Engineer: The target is endoribonuclease L-PSP from Pseudomonadota: MNTIPLPQGNYRPAKRHADIIYTAGMTPRREGVLIQHGPVANDVPLSEYREAVMLACANAIAAAHSLLMPDEIVADVLSMTVFIASRSDFTAHAQLADYASDYLLERYGSAGIGARAAVGVISLPGSSPVEIQLVVAAGKASP

The starting nanobody, numbered sequentially along its chain, is: EVQLVESGGGVVQPGGSLRLSCVASRIIVSLRIMAWYRQTPGNQRDWLATIFTSGSIDYADSVKGRFTVSRDNAKNTVYLQMNSLRPEDTALYYCRDSSWNYWGQGTLVTVSS

Predicted structure:
């Protein structure tokens, strides 16, 4: 399990209300350092961004996991929003976001696939190529 | 300043092999997303392979099974092993630090009889 990324401002990595956990937007930082920088280029294969997208998603999951009780799991990923720093002519948002969806599918099966938005933005903090925010439901592990 | 220096290019017959090296300065290659590209005159650079910080590797379909990327962290070097070379593999080969978009100067590979 990845360590929880430290906040880059005045906010919490995640917040819980009842069994629902909302994460902050997470960038692909490992030990405080971005592993890749954007904006997403149109002249390189999308797969070059796979690790960054997966790490941003993993960081959001780590933030959500920090608010689980010891006997709980992520029972459902309800919503994922993928913000992509891109040029105005970039059109492969869904394909790029699929690296995060595939990560969640591998980890949680069908429970990892929820509602999704993948949208382009002009810039992200620290020149990050991607930022991911999750909403998940906590539940008890099956006996 | 970051420098990526490719070497190991040369002339080889069809079916032959070459190993390219990319020696990096002022970065640690194991902490970067590193890639190999090639370019023929008048064309865009073609992506060949990417080695991620995790060590996992993606290959372009055109080279899968013939080219292998590896990394020697002690020498701060990324390698491209090219086997079963074909005339269409003739190109200038580039190493790239994809994490920060630095490019090397390239090394020429010529595949001809």
């Amino acid at each position: 399990m990845n360590t929880i990324p430290l906040p880059q401002g005045n906010y919490r990595p995640a917040k819980r209300h009842a069994d629902i956990i909302y994460t902050a937007g997470m960038t692909p930082r490992r030990e405080g350092v971005l592993i890749q920088h954007g904006p997403v280029a149109n002249d390189v294969p999308l797969s070059e961004y796979r690790e960054a997208v997966m790490l941003a998603c993993a960081n959001a999951i780590a933030a959500a996991h920090s608010l689980l009780m010891p006997d709980e799991i992520v029972a459902d990923v309800l919503s994922m929003t993928v913000f992509i720093a891109s040029r105005s002519d970039f059109t492969a948002h869904a394909q790029l976001a699929d690296y995060a969806s595939d990560y969640l599918l591998e980890r949680y099966g069908s429970a990892g696939i929820g509602a999704r938005a993948a949208v382009g933005v002009i810039s992200l903090p620290g020149s990050s190529p991607v930022e991911i925010q999750l909403v998940v439901a906590a539940g008890k592990a099956s006996p | 300043e970051v420098q990526l220096v490719e070497s190991g290019g040369g002339v080889v017959q069809p079916g032959g092999s070459l190993r390219l090296s990319c020696v990096a300065s002022r970065i640690i290659v194991s902490l970067r997303i590193m890639a190999w590209y090639r370019q023929t005159p008048g064309n865009q650079r073609d992506w060949l392979a990417t080695i991620f910080t995790s060590g996992s590797i993606d290959y372009a379909d055109s080279v899968k099974g013939r080219f292998t990327v590896s990394r020697d962290n002690a020498k701060n070097t990324v390698y491209l092993q090219m086997n079963s070379l074909r005339p269409e593999d003739t190109a200038l080969y580039y190493c790239r630090d994809s994490s920060w978009n630095y490019w090397g100067q390239g090394t020429l590979v010529t595949v001809s009889s």

Analyst: All structures and effects on binding here are computed predictions, not measurements.

Engineer: The first design is S56Y/S99H. Binder Ser56 in CDR2 hydrogen-bonds to target Arg50, and Ser99 in CDR3 to target Ile35 and His37. What happens?

Analyst: Predicted affinity is much lower, so the starting design remains the template. No reliable binding arrangement emerges. Rings may not fit where the serines sit, though either edit could be responsible.

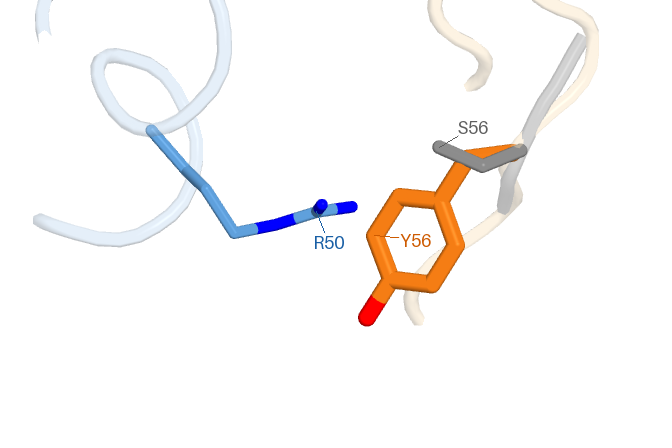
S56Y overlaid on the template's pose near target Arg50, with the old side chain gray, the new one orange and the target's residues blue. In every panel, a dashed line is a polar contact in that particular model; the text counts only contacts that most of the models share.

Engineer: What about T53R? In CDR2, Thr53 hydrogen-bonds to target Arg30 and Glu51 and rests against that glutamate.

Analyst: It gives much lower predicted affinity, and the binder cannot be placed with confidence. Arginine could pair with Glu51 in principle, but it probably overshoots threonine's short hydrogen bonds and brings positive charge beside target Arg30.

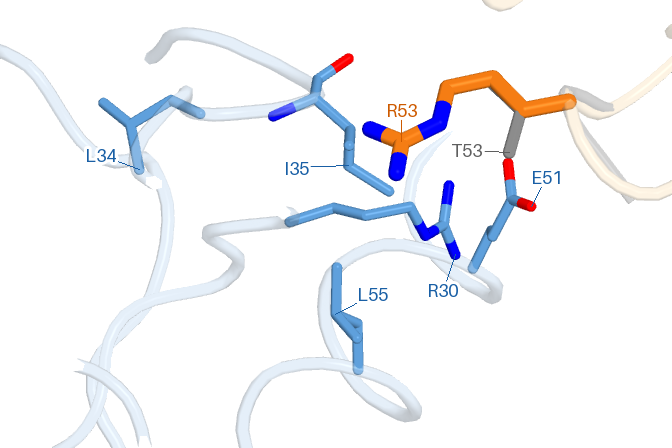
T53R overlaid on the template's pose, with target Arg30, Ile35 and Glu51.

Engineer: S98N/S99N changes two CDR3 serines. Ser98 hydrogen-bonds to target Glu48, and Ser99 holds the target loop at Ile35 and His37.

Analyst: Predicted affinity falls far below the template's, with no dependable pose. Asparagine also forms hydrogen bonds, so polarity alone seems insufficient. Its extra bulk may matter at one position or both.

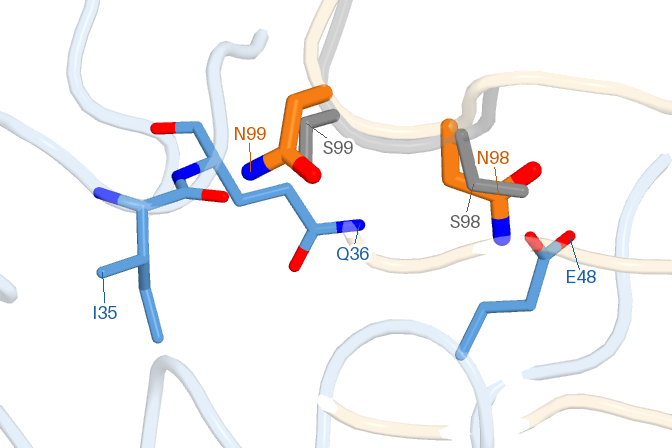
S98N/S99N overlaid on the template's pose, with target Ile35, Gln36 and Glu48.

Engineer: And A35H, in CDR1, where Ala35 only grazes target Glu48?

Analyst: Predicted affinity is lower, so alanine stays. The placement is too uncertain to give new contacts, but the gap beside Glu48 may be too narrow for a ring.

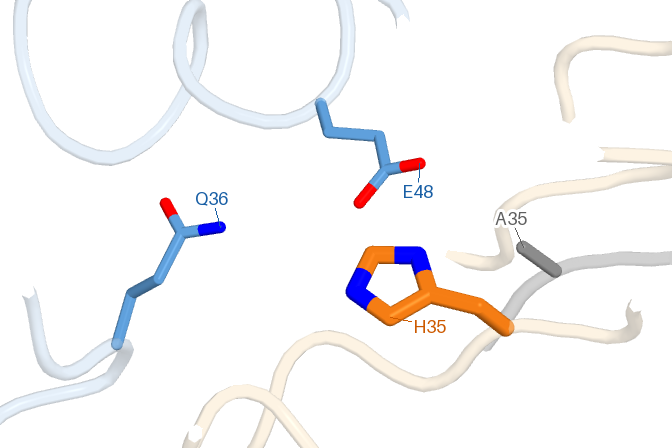
A35H beside target Gln36 and Glu48.

Engineer: S30R is also in CDR1. Binder Ser30 has no consistent contact with the target.

Analyst: Here predicted affinity is higher, and this design becomes the template. The arginine has no steady partner either, so contacts don't explain the gain. Longer-range attraction to acidic target residues is one possibility.

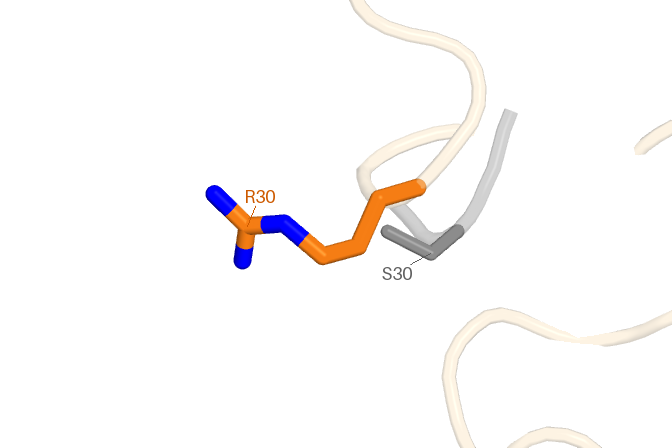
S30R, with no target residue close enough to be drawn.

Engineer: How does I28T/W100Q fare? Ile28 in CDR1 makes no lasting contact, while Trp100 in CDR3 lies against target His37.

Analyst: The pair has higher predicted affinity, and both edits carry forward. Gln100 still lies against His37 and adds a hydrogen bond to it, while Thr28 finds no partner. Binder Arg30 also gains a salt bridge to target Glu31. These polar contacts plausibly help, but neither edit can take the credit alone.

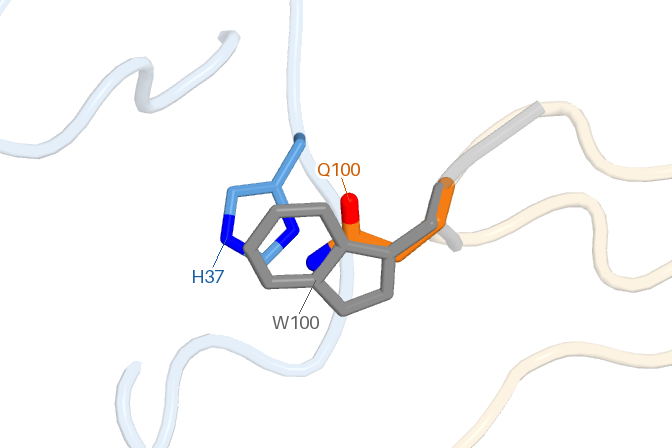
W100Q beside target His37.

Engineer: Next is D58S/S99D. Asp58 in CDR2 forms a salt bridge with target Arg50, and binder Ser99 bonds to target Ile35 and His37.

Analyst: Predicted affinity is far lower, without a convincing pose. Serine cannot supply the charge that pairs with Arg50, and aspartate may sit poorly beside the target loop's backbone oxygens. The two effects cannot be separated here.

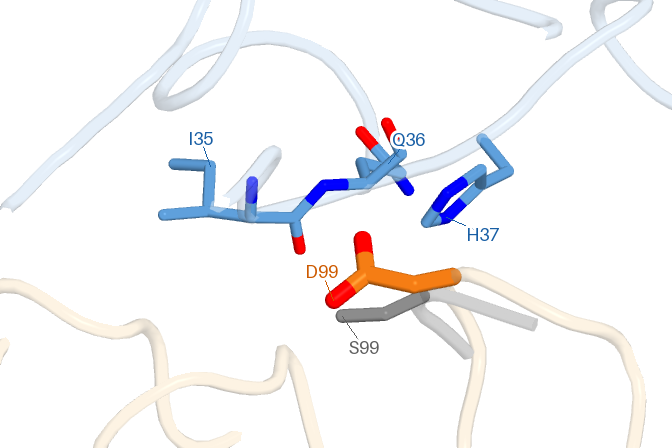
S99D overlaid on the template's pose, with target Ile35, Gln36 and His37.

Engineer: R30E reverses the charge of binder Arg30, currently paired with target Glu31. What follows?

Analyst: Lower predicted affinity, so arginine stays. Glu30 makes no stable contact, and binder Thr53 loses its packing against target Ile35. Repulsion from Glu31 would fit both this result and arginine's advantage over serine.

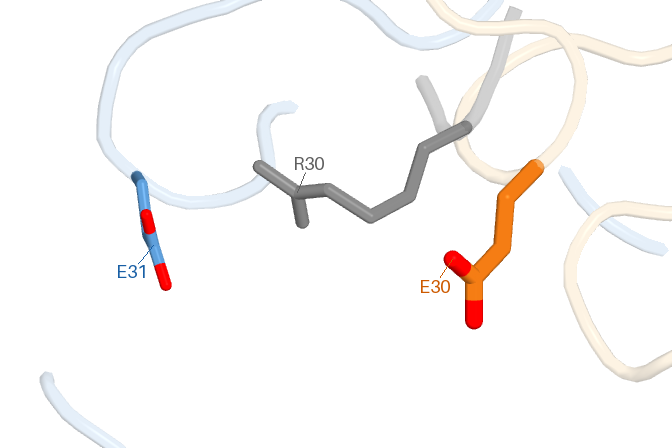
R30E near target Glu31.

Engineer: What does S98E do? Binder Ser98 hydrogen-bonds to target Glu48.

Analyst: It makes predicted affinity much lower and leaves the pose unresolved. The likely cause is that a small hydrogen-bond donor becomes a longer, negative side chain facing another glutamate.

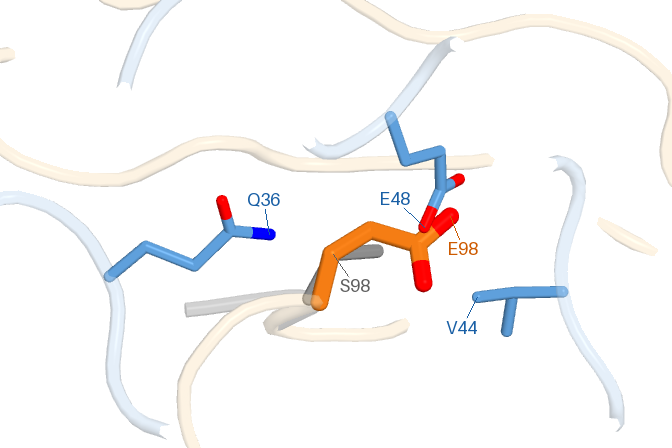
S98E overlaid on the template's pose, with target Gln36, Val44 and Glu48.

Engineer: Q100R replaces the CDR3 glutamine that touches and hydrogen-bonds to target His37.

Analyst: Predicted affinity comes out higher, making this the template. Arg100 stays against His37 and hydrogen-bonds to the backbone of target Leu34, so its reach may help. Elsewhere, binder Arg30 loses its salt bridge, Thr53 its packing on target Ile35, and Ser99 one backbone bond to His37. The contacts therefore explain the gain only partly.

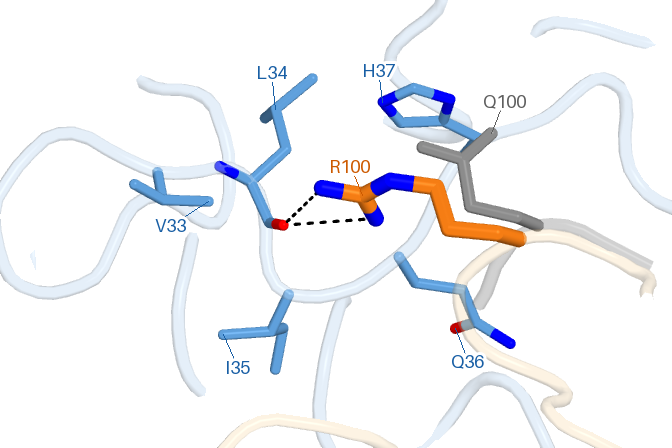
Q100R beside the target loop from Val33 to His37.

Engineer: And S98F? Binder Ser98 now sits against target Glu48 as well as bonding to it.

Analyst: Predicted affinity is much lower, and no trustworthy pose appears. Phenylalanine removes the hydroxyl and adds a large ring. Together with the glutamate result, this suggests a tight site suited to a small donor.

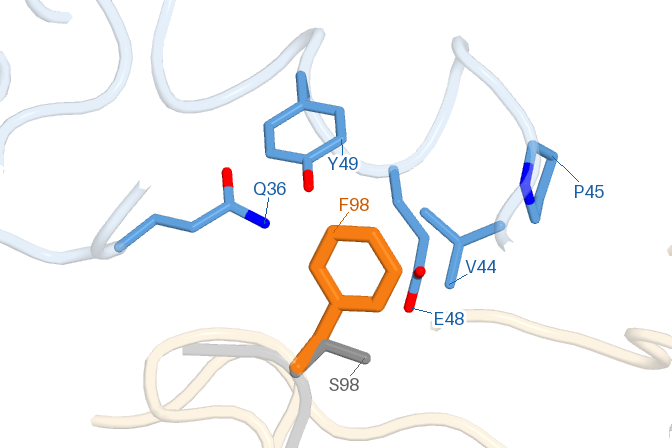
S98F overlaid on the template's pose, with target Gln36, Val44, Glu48 and Tyr49.

Engineer: A35H/T50R edits Ala35 in CDR1 and Thr50 in CDR2, each just brushing target Glu48.

Analyst: Together they give far lower predicted affinity, with the binder's placement uncertain. Arginine's charge complements Glu48, but two larger side chains may crowd it. A35H was already unfavorable alone on an earlier template, so the share due to T50R is unclear.

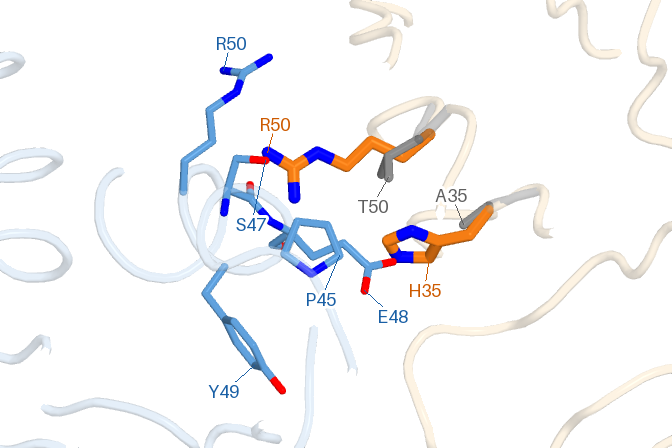
A35H/T50R overlaid on the template's pose, with target Pro45, Ser47, Glu48 and Arg50.

Engineer: What about I33M? Ile33 in CDR1 leans on target Gln36.

Analyst: Although the side chain stays hydrophobic, predicted affinity is much lower. There is no reliable pose to inspect, but long, flexible methionine may fit poorly where a compact, branched residue sits.

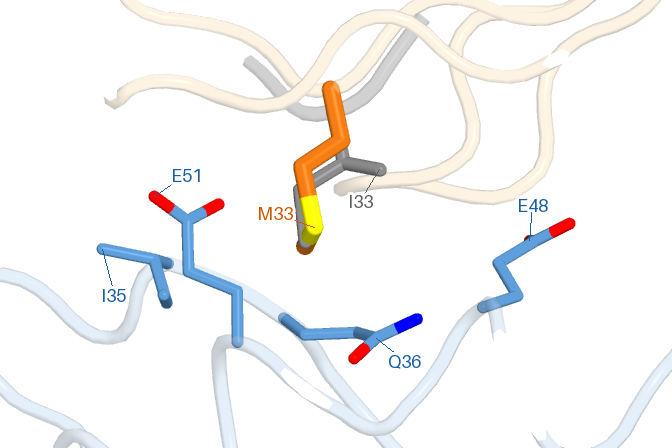
I33M among target Ile35, Gln36, Glu48 and Glu51.

Engineer: Consider F52Y/R100S. Phe52 in CDR2 lies across target Glu48, Arg50 and Glu51, and binder Arg100 engages target Leu34 and His37.

Analyst: Predicted affinity is lower, and the template stands. Tyr52 bonds to the backbone of target Ser47 and still meets Arg50 and Glu51, but no longer Glu48. Ser100 has no steady contact, and binder Ser56 loses its bond to Arg50. Binder Tyr37 gains packing on target Val44, and Ser99 regains a bond to His37. The losses seem to outweigh the gains, though neither edit is isolated.

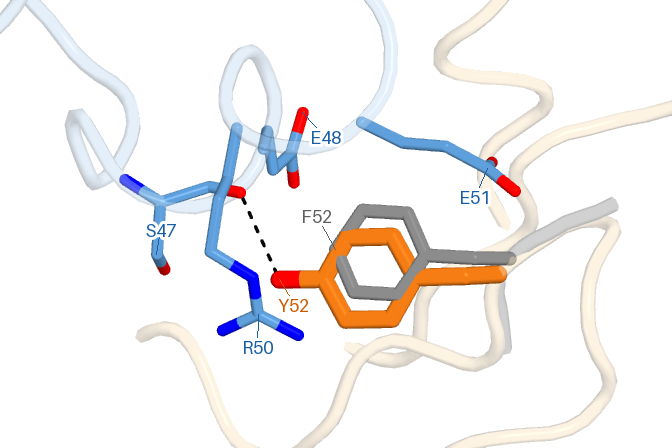
F52Y with target Ser47, Glu48, Arg50 and Glu51.

Engineer: How about I33V/S99G? Binder Ile33 touches target Gln36, and Ser99 bonds to the backbone of target Ile35 and His37.

Analyst: Predicted affinity is higher, and both edits are kept. Binder Val33 packs against Ile35 and Gln36 and forms a backbone-to-backbone hydrogen bond with Ile35, while Gly99 only skims target His37 and Gly38. Binder Arg30 regains its salt bridge, and Leu31 settles against target Arg30 and Glu31. The bonds from binder Ser56 to target Arg50 and from Arg100 to target Leu34 disappear. Smaller side chains may let CDR1 approach the target loop more closely, but either edit could drive that.

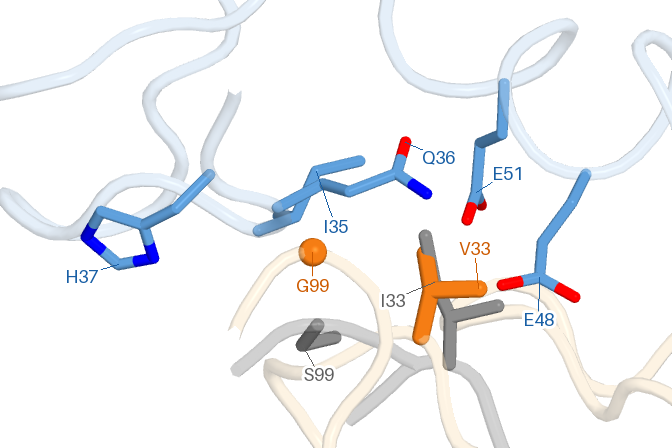
I33V/S99G with target Ile35, Gln36, His37, Glu48 and Glu51.

Engineer: Which design is best overall?

Analyst: That one, carrying I28T/S30R/I33V/S99G/W100R. Its interface is modelled with confidence, and its predicted affinity is far higher than the starting design's: EVQLVESGGGVVQPGGSLRLSCVASRITVRLRVMAWYRQTPGNQRDWLATIFTSGSIDYADSVKGRFTVSRDNAKNTVYLQMNSLRPEDTALYYCRDSGRNYWGQGTLVTVSS

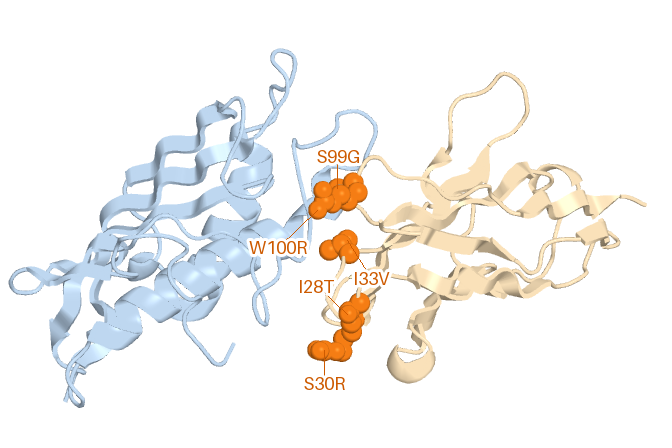
The final complex, with the target pale blue, the binder pale orange and side chains that differ from the start as orange spheres.

Engineer: What does this target want from a binder?

Analyst: Against the target helix, the predictions favor keeping the original residues. Binder Thr50 and Ser98 offer small hydroxyl side chains to target Glu48, while Thr53 and the Ser54 backbone bond to target Glu51. Binder Phe52 supplies an aromatic face, and Asp58 a negative charge for target Arg50.

Along the target loop from Arg30 to His37, they favor arginine at binder position 30 near target Glu31, hydrophobic packing from Leu31, and compact, branched valine at 33 together with glycine at 99. Binder Arg32 and Arg100 provide long hydrogen-bond donors for target His37.

They disfavor negative charge at binder positions 30 and 98, methionine at 33, and larger side chains at 35, 53 and 98. Bulk at 50, 56 and 99 also looks risky, although that evidence comes only from paired edits.